The binder covers a patch of the putative ribosomal N-acetyltransferase YdaF where a helix rich in charged and polar residues runs beside strands and loops bearing aromatic and aliphatic side chains. This 92-residue minibinder meets it mainly through an N-terminal loop and its third helix.

Target sequence: MLQLNFEPFPEFESERLIFTRTVSSDFPEVIRLRSDPETMKFIPRPYILTEQDALDHIANIDEKINALEGINWAIRIKNSTKLSGLAGHYRIQPEHFRAEIGYMLLPEYHGKGFMTEALQRLVTYGFEEMKLHSIEAVIDPRNDASEKVLIKNGFVKEAHFKENEYYNGEFIDSVVYSILNK

Starting binder: GRRRTKGNFFDVDDDEQAMFNAIINSYVPDGMADEEKRVILTQMIPAIEAEIGEVKAVLAAETDPEEQLAIQRVILILKQFNREVMKRLRAL

Predicted complex (target, then binder):
Amino acid sequence: MLQLNFEPFPEFESERLIFTRTVSSDFPEVIRLRSDPETMKFIPRPYILTEQDALDHIANIDEKINALEGINWAIRIKNSTKLSGLAGHYRIQPEHFRAEIGYMLLPEYHGKGFMTEALQRLVTYGFEEMKLHSIEAVIDPRNDASEKVLIKNGFVKEAHFKENEYYNGEFIDSVVYSILNK
Amino acid sequence: GRRRTKGNFFDVDDDEQAMFNAIINSYVPDGMADEEKRVILTQMIPAIEAEIGEVKAVLAAETDPEEQLAIQRVILILKQFNREVMKRLRAL
């Protein structure tokens, strides 16, 4: 069984990015990420619309981390204090040495290689520090940008589930990508 | 096995989201005109807000910590449900 310890909270860097705990002062960017139709286009989940709802969400992140159910980081550009995105291993299966990775980035940071860089760093953390054996990602196959980021990071398509989810009057597909710790 | 969620975010789990979807679909089925859906979803928002208010009053009167935690979870779920309704309304 996987043994996890996130205390003290692990903060680190990549070439251009800093990965920190998400804090209450990040609420404006959390609202932007979770209320924008474009960032939420492929995410069949509720919007976050108010300061209190964003603060509740940040508290829930902390609760999940403390319970060892997942871990999530604020992504920041070096020399900036603003949250640029959220990413992490948000569904950990300790008996299987496996986690599901998730990520989202504010639109102004798209197309600059930041998500590819962030994913690489989080995969490295997952394999080297968390001792994961495998990491998966589940995406809507229409999300071309996310698919490219996964492929660039060495993820392999494992499954395509056709119309396995029903959301807002639409049957939608899921595609599973994974990467093994060699 | 459990269905996988798209995206991360320490969010509403798959069972909770499926419950939200089922409830909303029962009130605004696919064949309903968008204008009628807009009326119904618009009316649901203050109704859910009123329910949240009532549950908050129940929480304020509860003295058992275990029951308090259970009631707080109901409030969180109702808030998440209301936000899903708002999202569906905006998509019309």

Every structure here is modelled, and every verdict on binding is a prediction drawn from that model, not a measurement. Each candidate is made from the incumbent, the best design so far. Residues belong to the binder unless marked as target or YdaF residues.

According to the structural model, the loop substitutions N8Q and F10M together decrease binding. N8 originally rests against target Y90 and G102, while F10 nestles among target residues including I61, I71 and Y90. The candidate cannot be placed reliably. Flexible methionine may fill that site less well than a ring, but the longer glutamine could also be responsible.

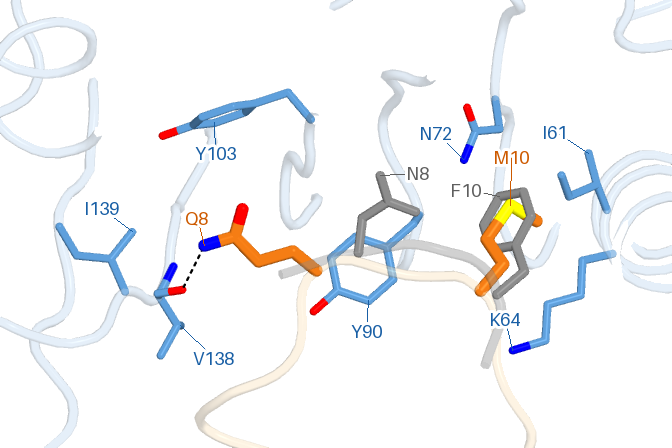
N8Q and F10M near target I61, N72 and Y90, with old side chains gray, new ones orange and target residues blue. Here and below, any dashes link polar atoms that lie close in one sampled model; the description keeps to bonds found in a majority of the models.

The predicted affinity for P65F, in helix 3, is severely compromised. P65 has no consistent partner on the target, and the variant has no dependable binding pose. Replacing proline could alter the helix's local geometry, but the contacts do not explain the loss.

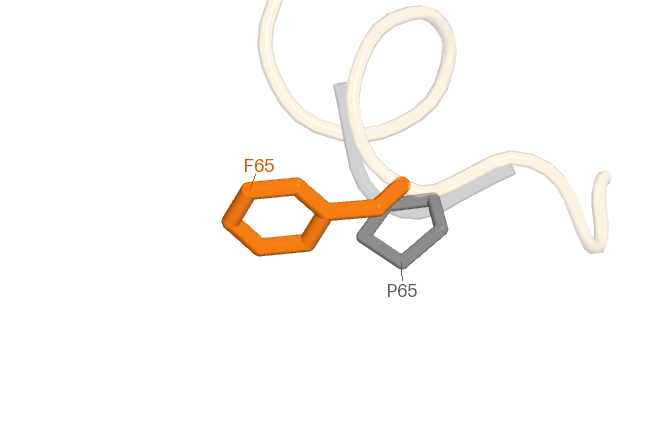
P65F laid onto the earlier pose, with no target residue near enough to draw.

Against the target, the K79S variant is predicted to perform far better than the incumbent. In helix 3, K79 forms a salt bridge with target D56, whereas serine merely grazes target E63. The binder shifts, giving up some packing while K6, N8 and D11 gain backbone hydrogen bonds to target E165, Y90 and K64, respectively. The benefit plausibly comes from this reseating more than from serine's own contact. K79S is carried forward.

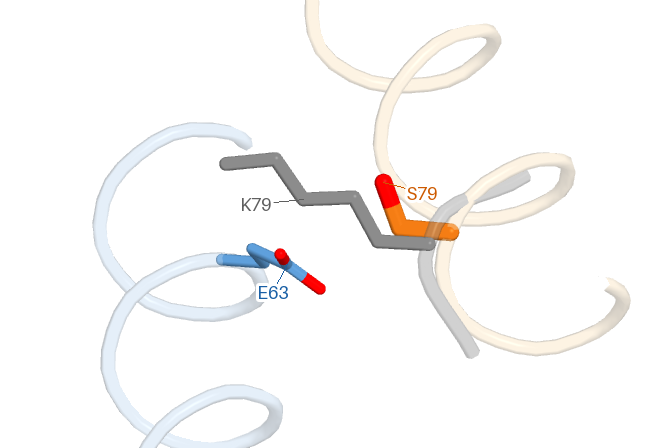
K79S beside target E63, with the old binder laid onto the new pose.

With L76D present, the binder's hold is expected to loosen sharply. L76, in helix 3, lies against target E63, K64, A67 and E69, and the aspartate variant finds no convincing placement. It probably sacrifices nonpolar packing while bringing a negative charge near two glutamates.

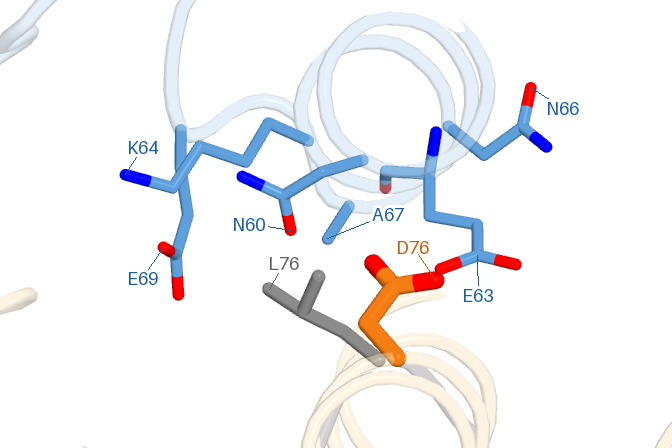
L76D laid onto the earlier pose, near target E63, K64, A67 and E69.

L76Q makes predicted binding much weaker. Leucine's packing on that same patch again gives way to an uncertain pose. Glutamine is neutral, so charge repulsion cannot explain both results. More likely, target A67 and the hydrocarbon stems of its charged neighbours need a nonpolar partner.

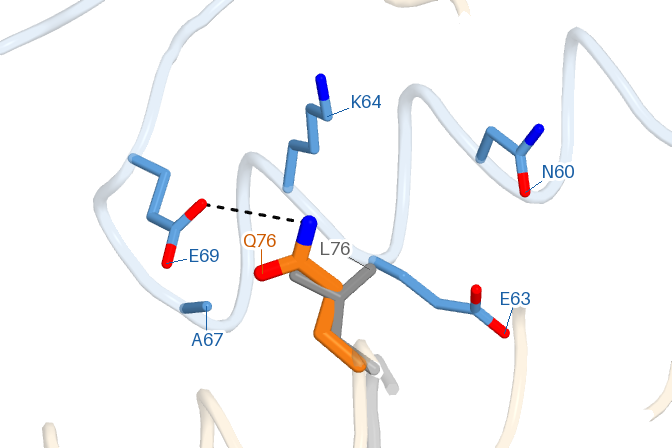
L76Q among target E63, K64, A67 and E69.

In the structural model, F9W with K87D greatly decreases binding. The loop's F9 sits against target G102, Y103 and M104, while K87 in helix 3 just reaches target D53. Neither replacement can be located with confidence. Tryptophan may be too bulky, or aspartate may repel target D53, and the pair leaves these possibilities unresolved.

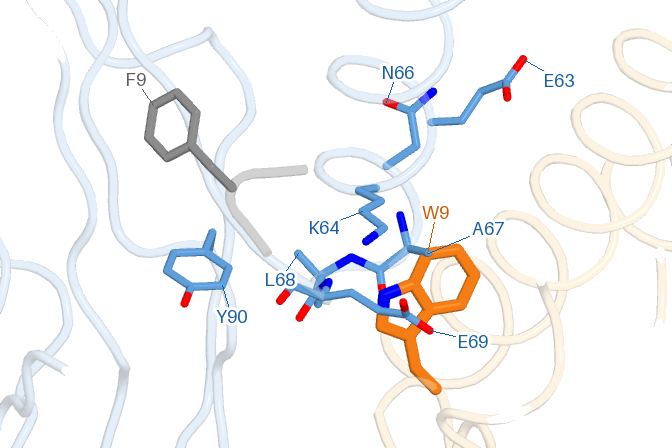
F9W laid onto the earlier pose, with target K64, E69 and Y90.

Predicted affinity for F10T is compromised. Threonine keeps the backbone hydrogen bond to target N60, still touches target I61, N72 and Y90, and adds a hydrogen bond to target H57. However, it loses the ring's contacts with target G70 and I71. A new polar bond apparently does not repay a less completely filled site.

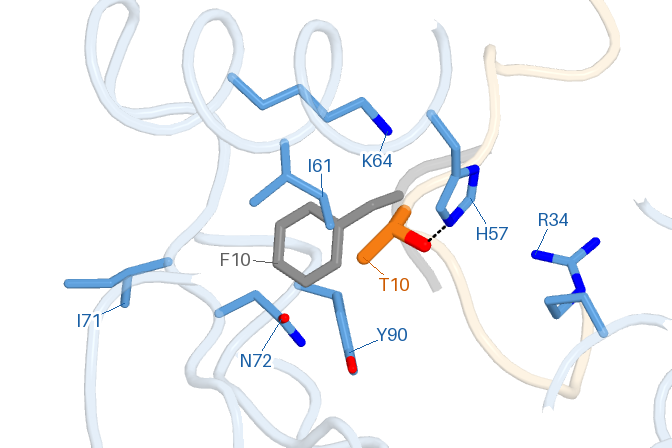
F10T among target H57, I61, I71, N72 and Y90.

The S79N variant performs far worse than the incumbent in the model. Serine's light touch on target E63 is replaced by an unsettled pose. Asparagine's branched amide may fit poorly here, though so slight a contact does little to explain so large a loss.

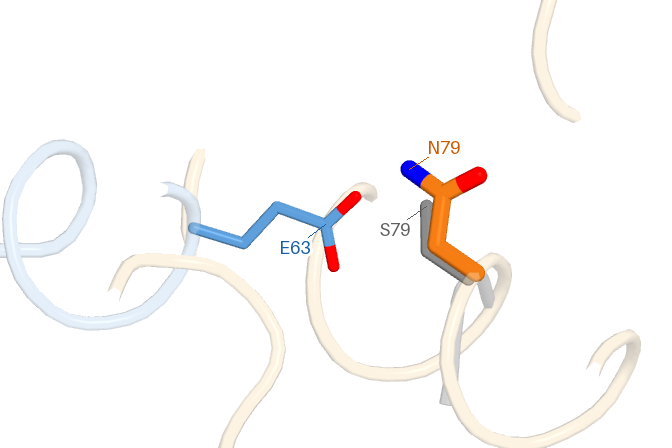
S79N laid onto the earlier pose, beside target E63.

Provided T5G and R90Y are both present, the predicted hold loosens greatly. The loop's T5 leans on target E165, and R90 in helix 3 contacts target Q52 and forms salt bridges with target D53 and D56. No trustworthy pose emerges afterward. Tyrosine cannot supply those charge pairs, and glycine may make the loop floppier, so either could contribute.

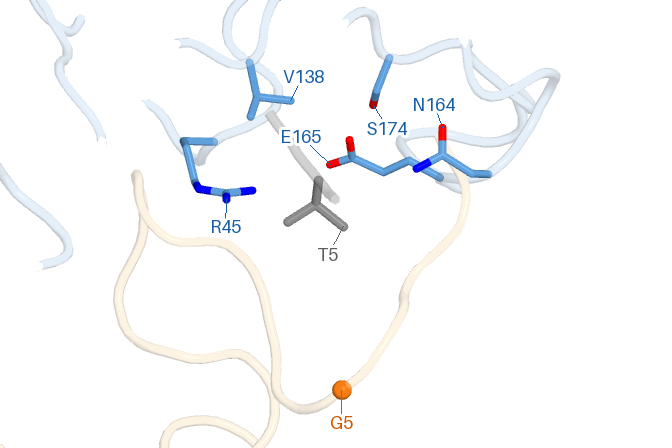
T5G laid onto the earlier pose, near target N164, E165 and S174.

T5S with K6R makes computed binding essentially no different. Serine only brushes target E165, where threonine packed. Arginine keeps lysine's salt bridge to target E165 and adds one to target D140, but drops the hydrogen bond to target S174. These conservative loop changes seem to trade contacts about evenly, and neither is kept from this candidate.

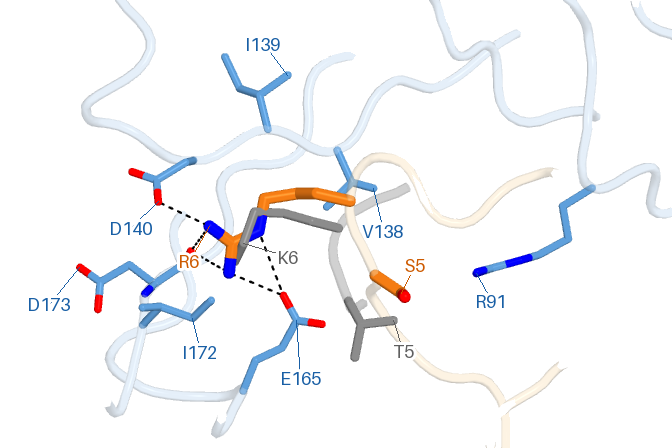
T5S and K6R near target R91, D140, E165 and D173.

According to the model, K6R with Q72R greatly increases binding. In helix 3, Q72 rests on target N66 and A67. The longer R72 hydrogen-bonds to the backbone of target N66 and lies along target A67 and L68. R6 retains the salt bridge to target E165, while T5 gains a hydrogen bond to target N164 and R4 loses its salt bridge to target E136. This comparison alone cannot divide the credit, and both substitutions join the incumbent.

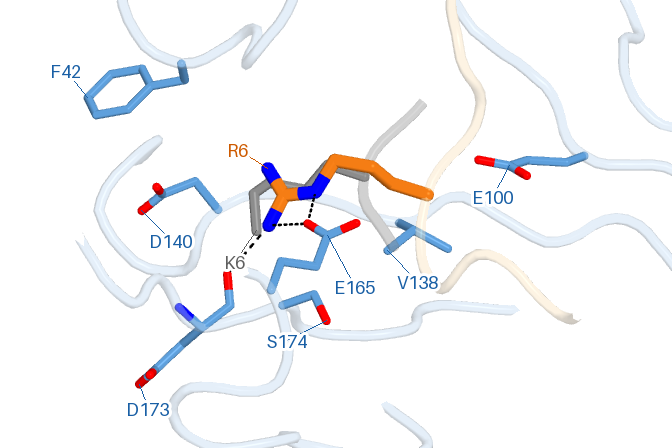
K6R near target V138, D140, E165 and D173.

For G7F with P65F, predicted affinity is about unaltered. The loop's G7 makes a backbone hydrogen bond to target E100, which F7 exchanges for glancing contacts with target I43, R45, Y90 and V138. F65 settles against target M1, Q3 and L68, where proline only skimmed the first two. That packing may offset losses in the loop, including R6's salt bridge. P65F alone fared badly in the starting binder, so its effect appears to depend on context. The incumbent stays.

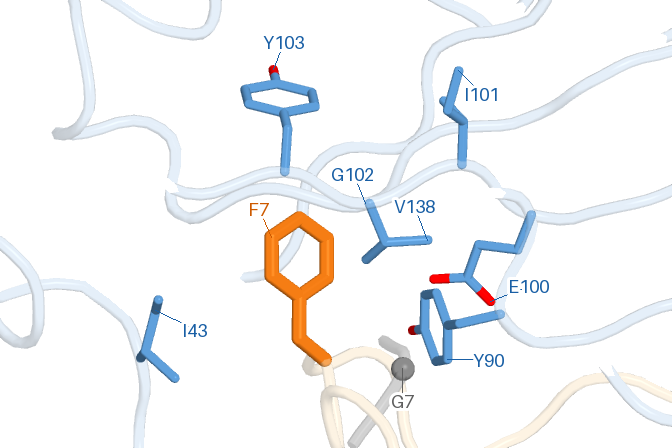
G7F near target I43, Y90, E100 and V138.

Against the target, the variant carrying G7N and D11K is predicted to perform far worse than the incumbent. N7 swaps the bond to target E100 for one to the backbone of target Y103. Further along the loop, D11's salt bridges with target R34 and R45 vanish, leaving lysine's positive charge close to target R45. Charge reversal is a likely cause, although it is not tested alone.

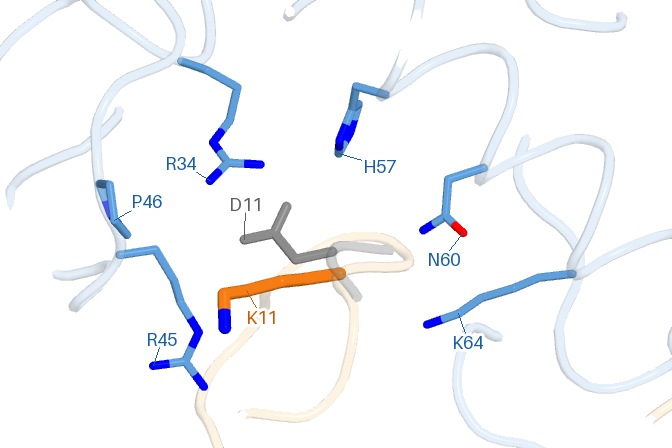
D11K near target R34, R45 and K64.

With R4W and R72V in place, the hold is expected to loosen. In the loop, R4's backbone hydrogen bond to target R91 gives way to one between W4 and target N164, with tryptophan lying against target F161. V72 still touches target N66 and A67, but its short, nonpolar side chain cannot donate arginine's hydrogen bond and no longer reaches target L68. Either the rearranged loop or this lost reach could account for the decline.

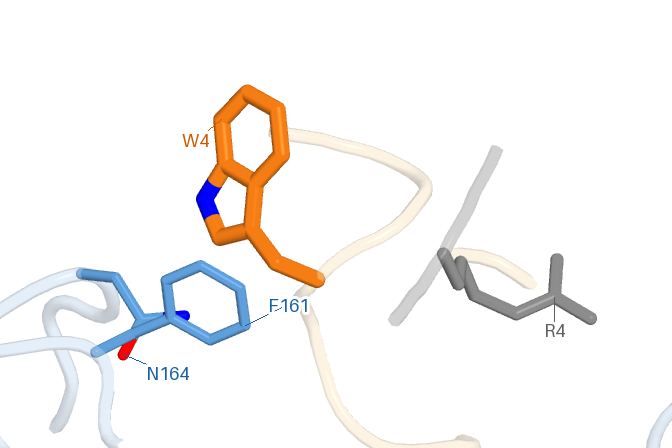
R4W near target F161 and N164, with the old binder laid onto the new pose.

The reversion R6K makes modelled binding scarcely different. Like arginine, lysine pairs with target E165 and hydrogen-bonds to the backbone of target D173, and it also regains the bond to target S174. Either positive side chain seems to serve, which points to Q72R as the source of the earlier joint gain. The incumbent keeps R6.

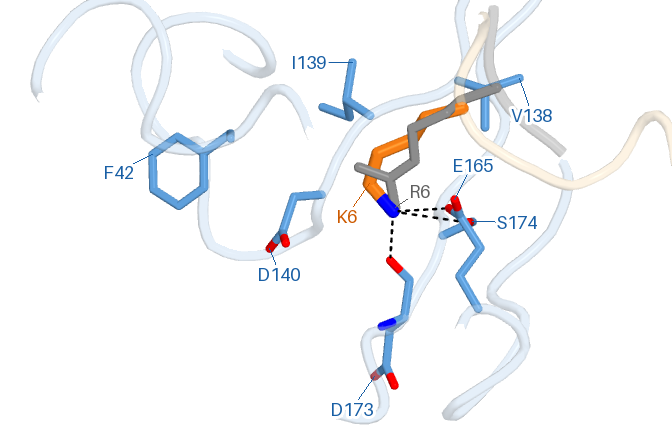
R6K near target D140, E165, D173 and S174.

According to the structural model, E66R with S79K, both in helix 3, leaves binding roughly unaffected. E66 touches target M1, whereas R66 forms a salt bridge with target E95. K79 rests on target E63, as serine does, without its original bridge to target D56. Lysine is thus tolerated in this setting, so position 79 follows no simple size rule, although R66 might be masking a cost. Neither substitution is adopted.

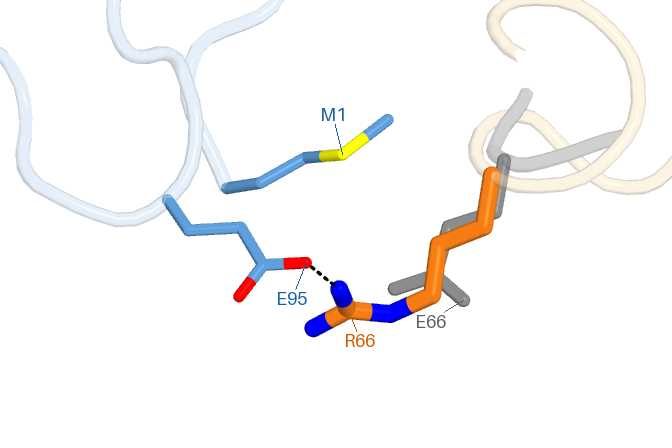
E66R with target M1 and E95.

The best design overall carries K6R, Q72R and K79S, and is predicted to bind far better than the start, with a confidently modelled interface.

Final binder: GRRRTRGNFFDVDDDEQAMFNAIINSYVPDGMADEEKRVILTQMIPAIEAEIGEVKAVLAAETDPEEQLAIRRVILILSQFNREVMKRLRAL

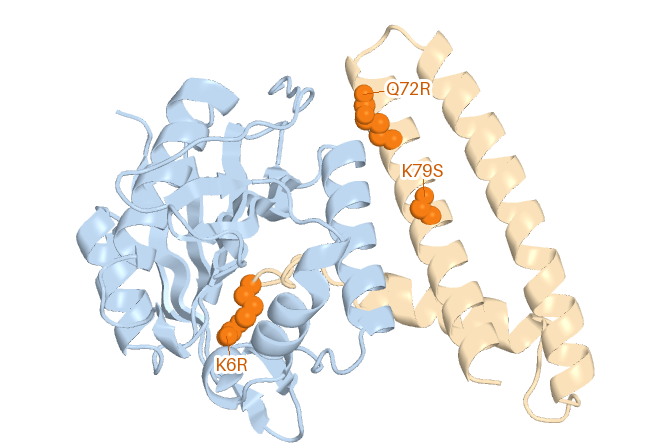
The final complex, with the target pale blue, the binder pale orange and side chains that differ from the start as orange spheres.

Against YdaF, the predictions favor a loop that combines aromatic packing with matched charges. F10 fills the site around target I61, I71 and Y90, and F9 lies against target I43 and M104. Position 6 takes lysine or arginine facing target E165, while D11 complements target R34 and R45. Along helix 3, they favor nonpolar leucine at 76 and a long hydrogen-bond donor, arginine, at 72, with R90 retained opposite target D56. Serine is the best-supported choice at 79, where asparagine fares badly and lysine depends on its setting.

The clearest things to avoid are a polar or acidic residue at 76 and a small side chain at 10. Paired substitutions also caution, less directly, against reversing the charge at 11 or 87 and removing it at 90.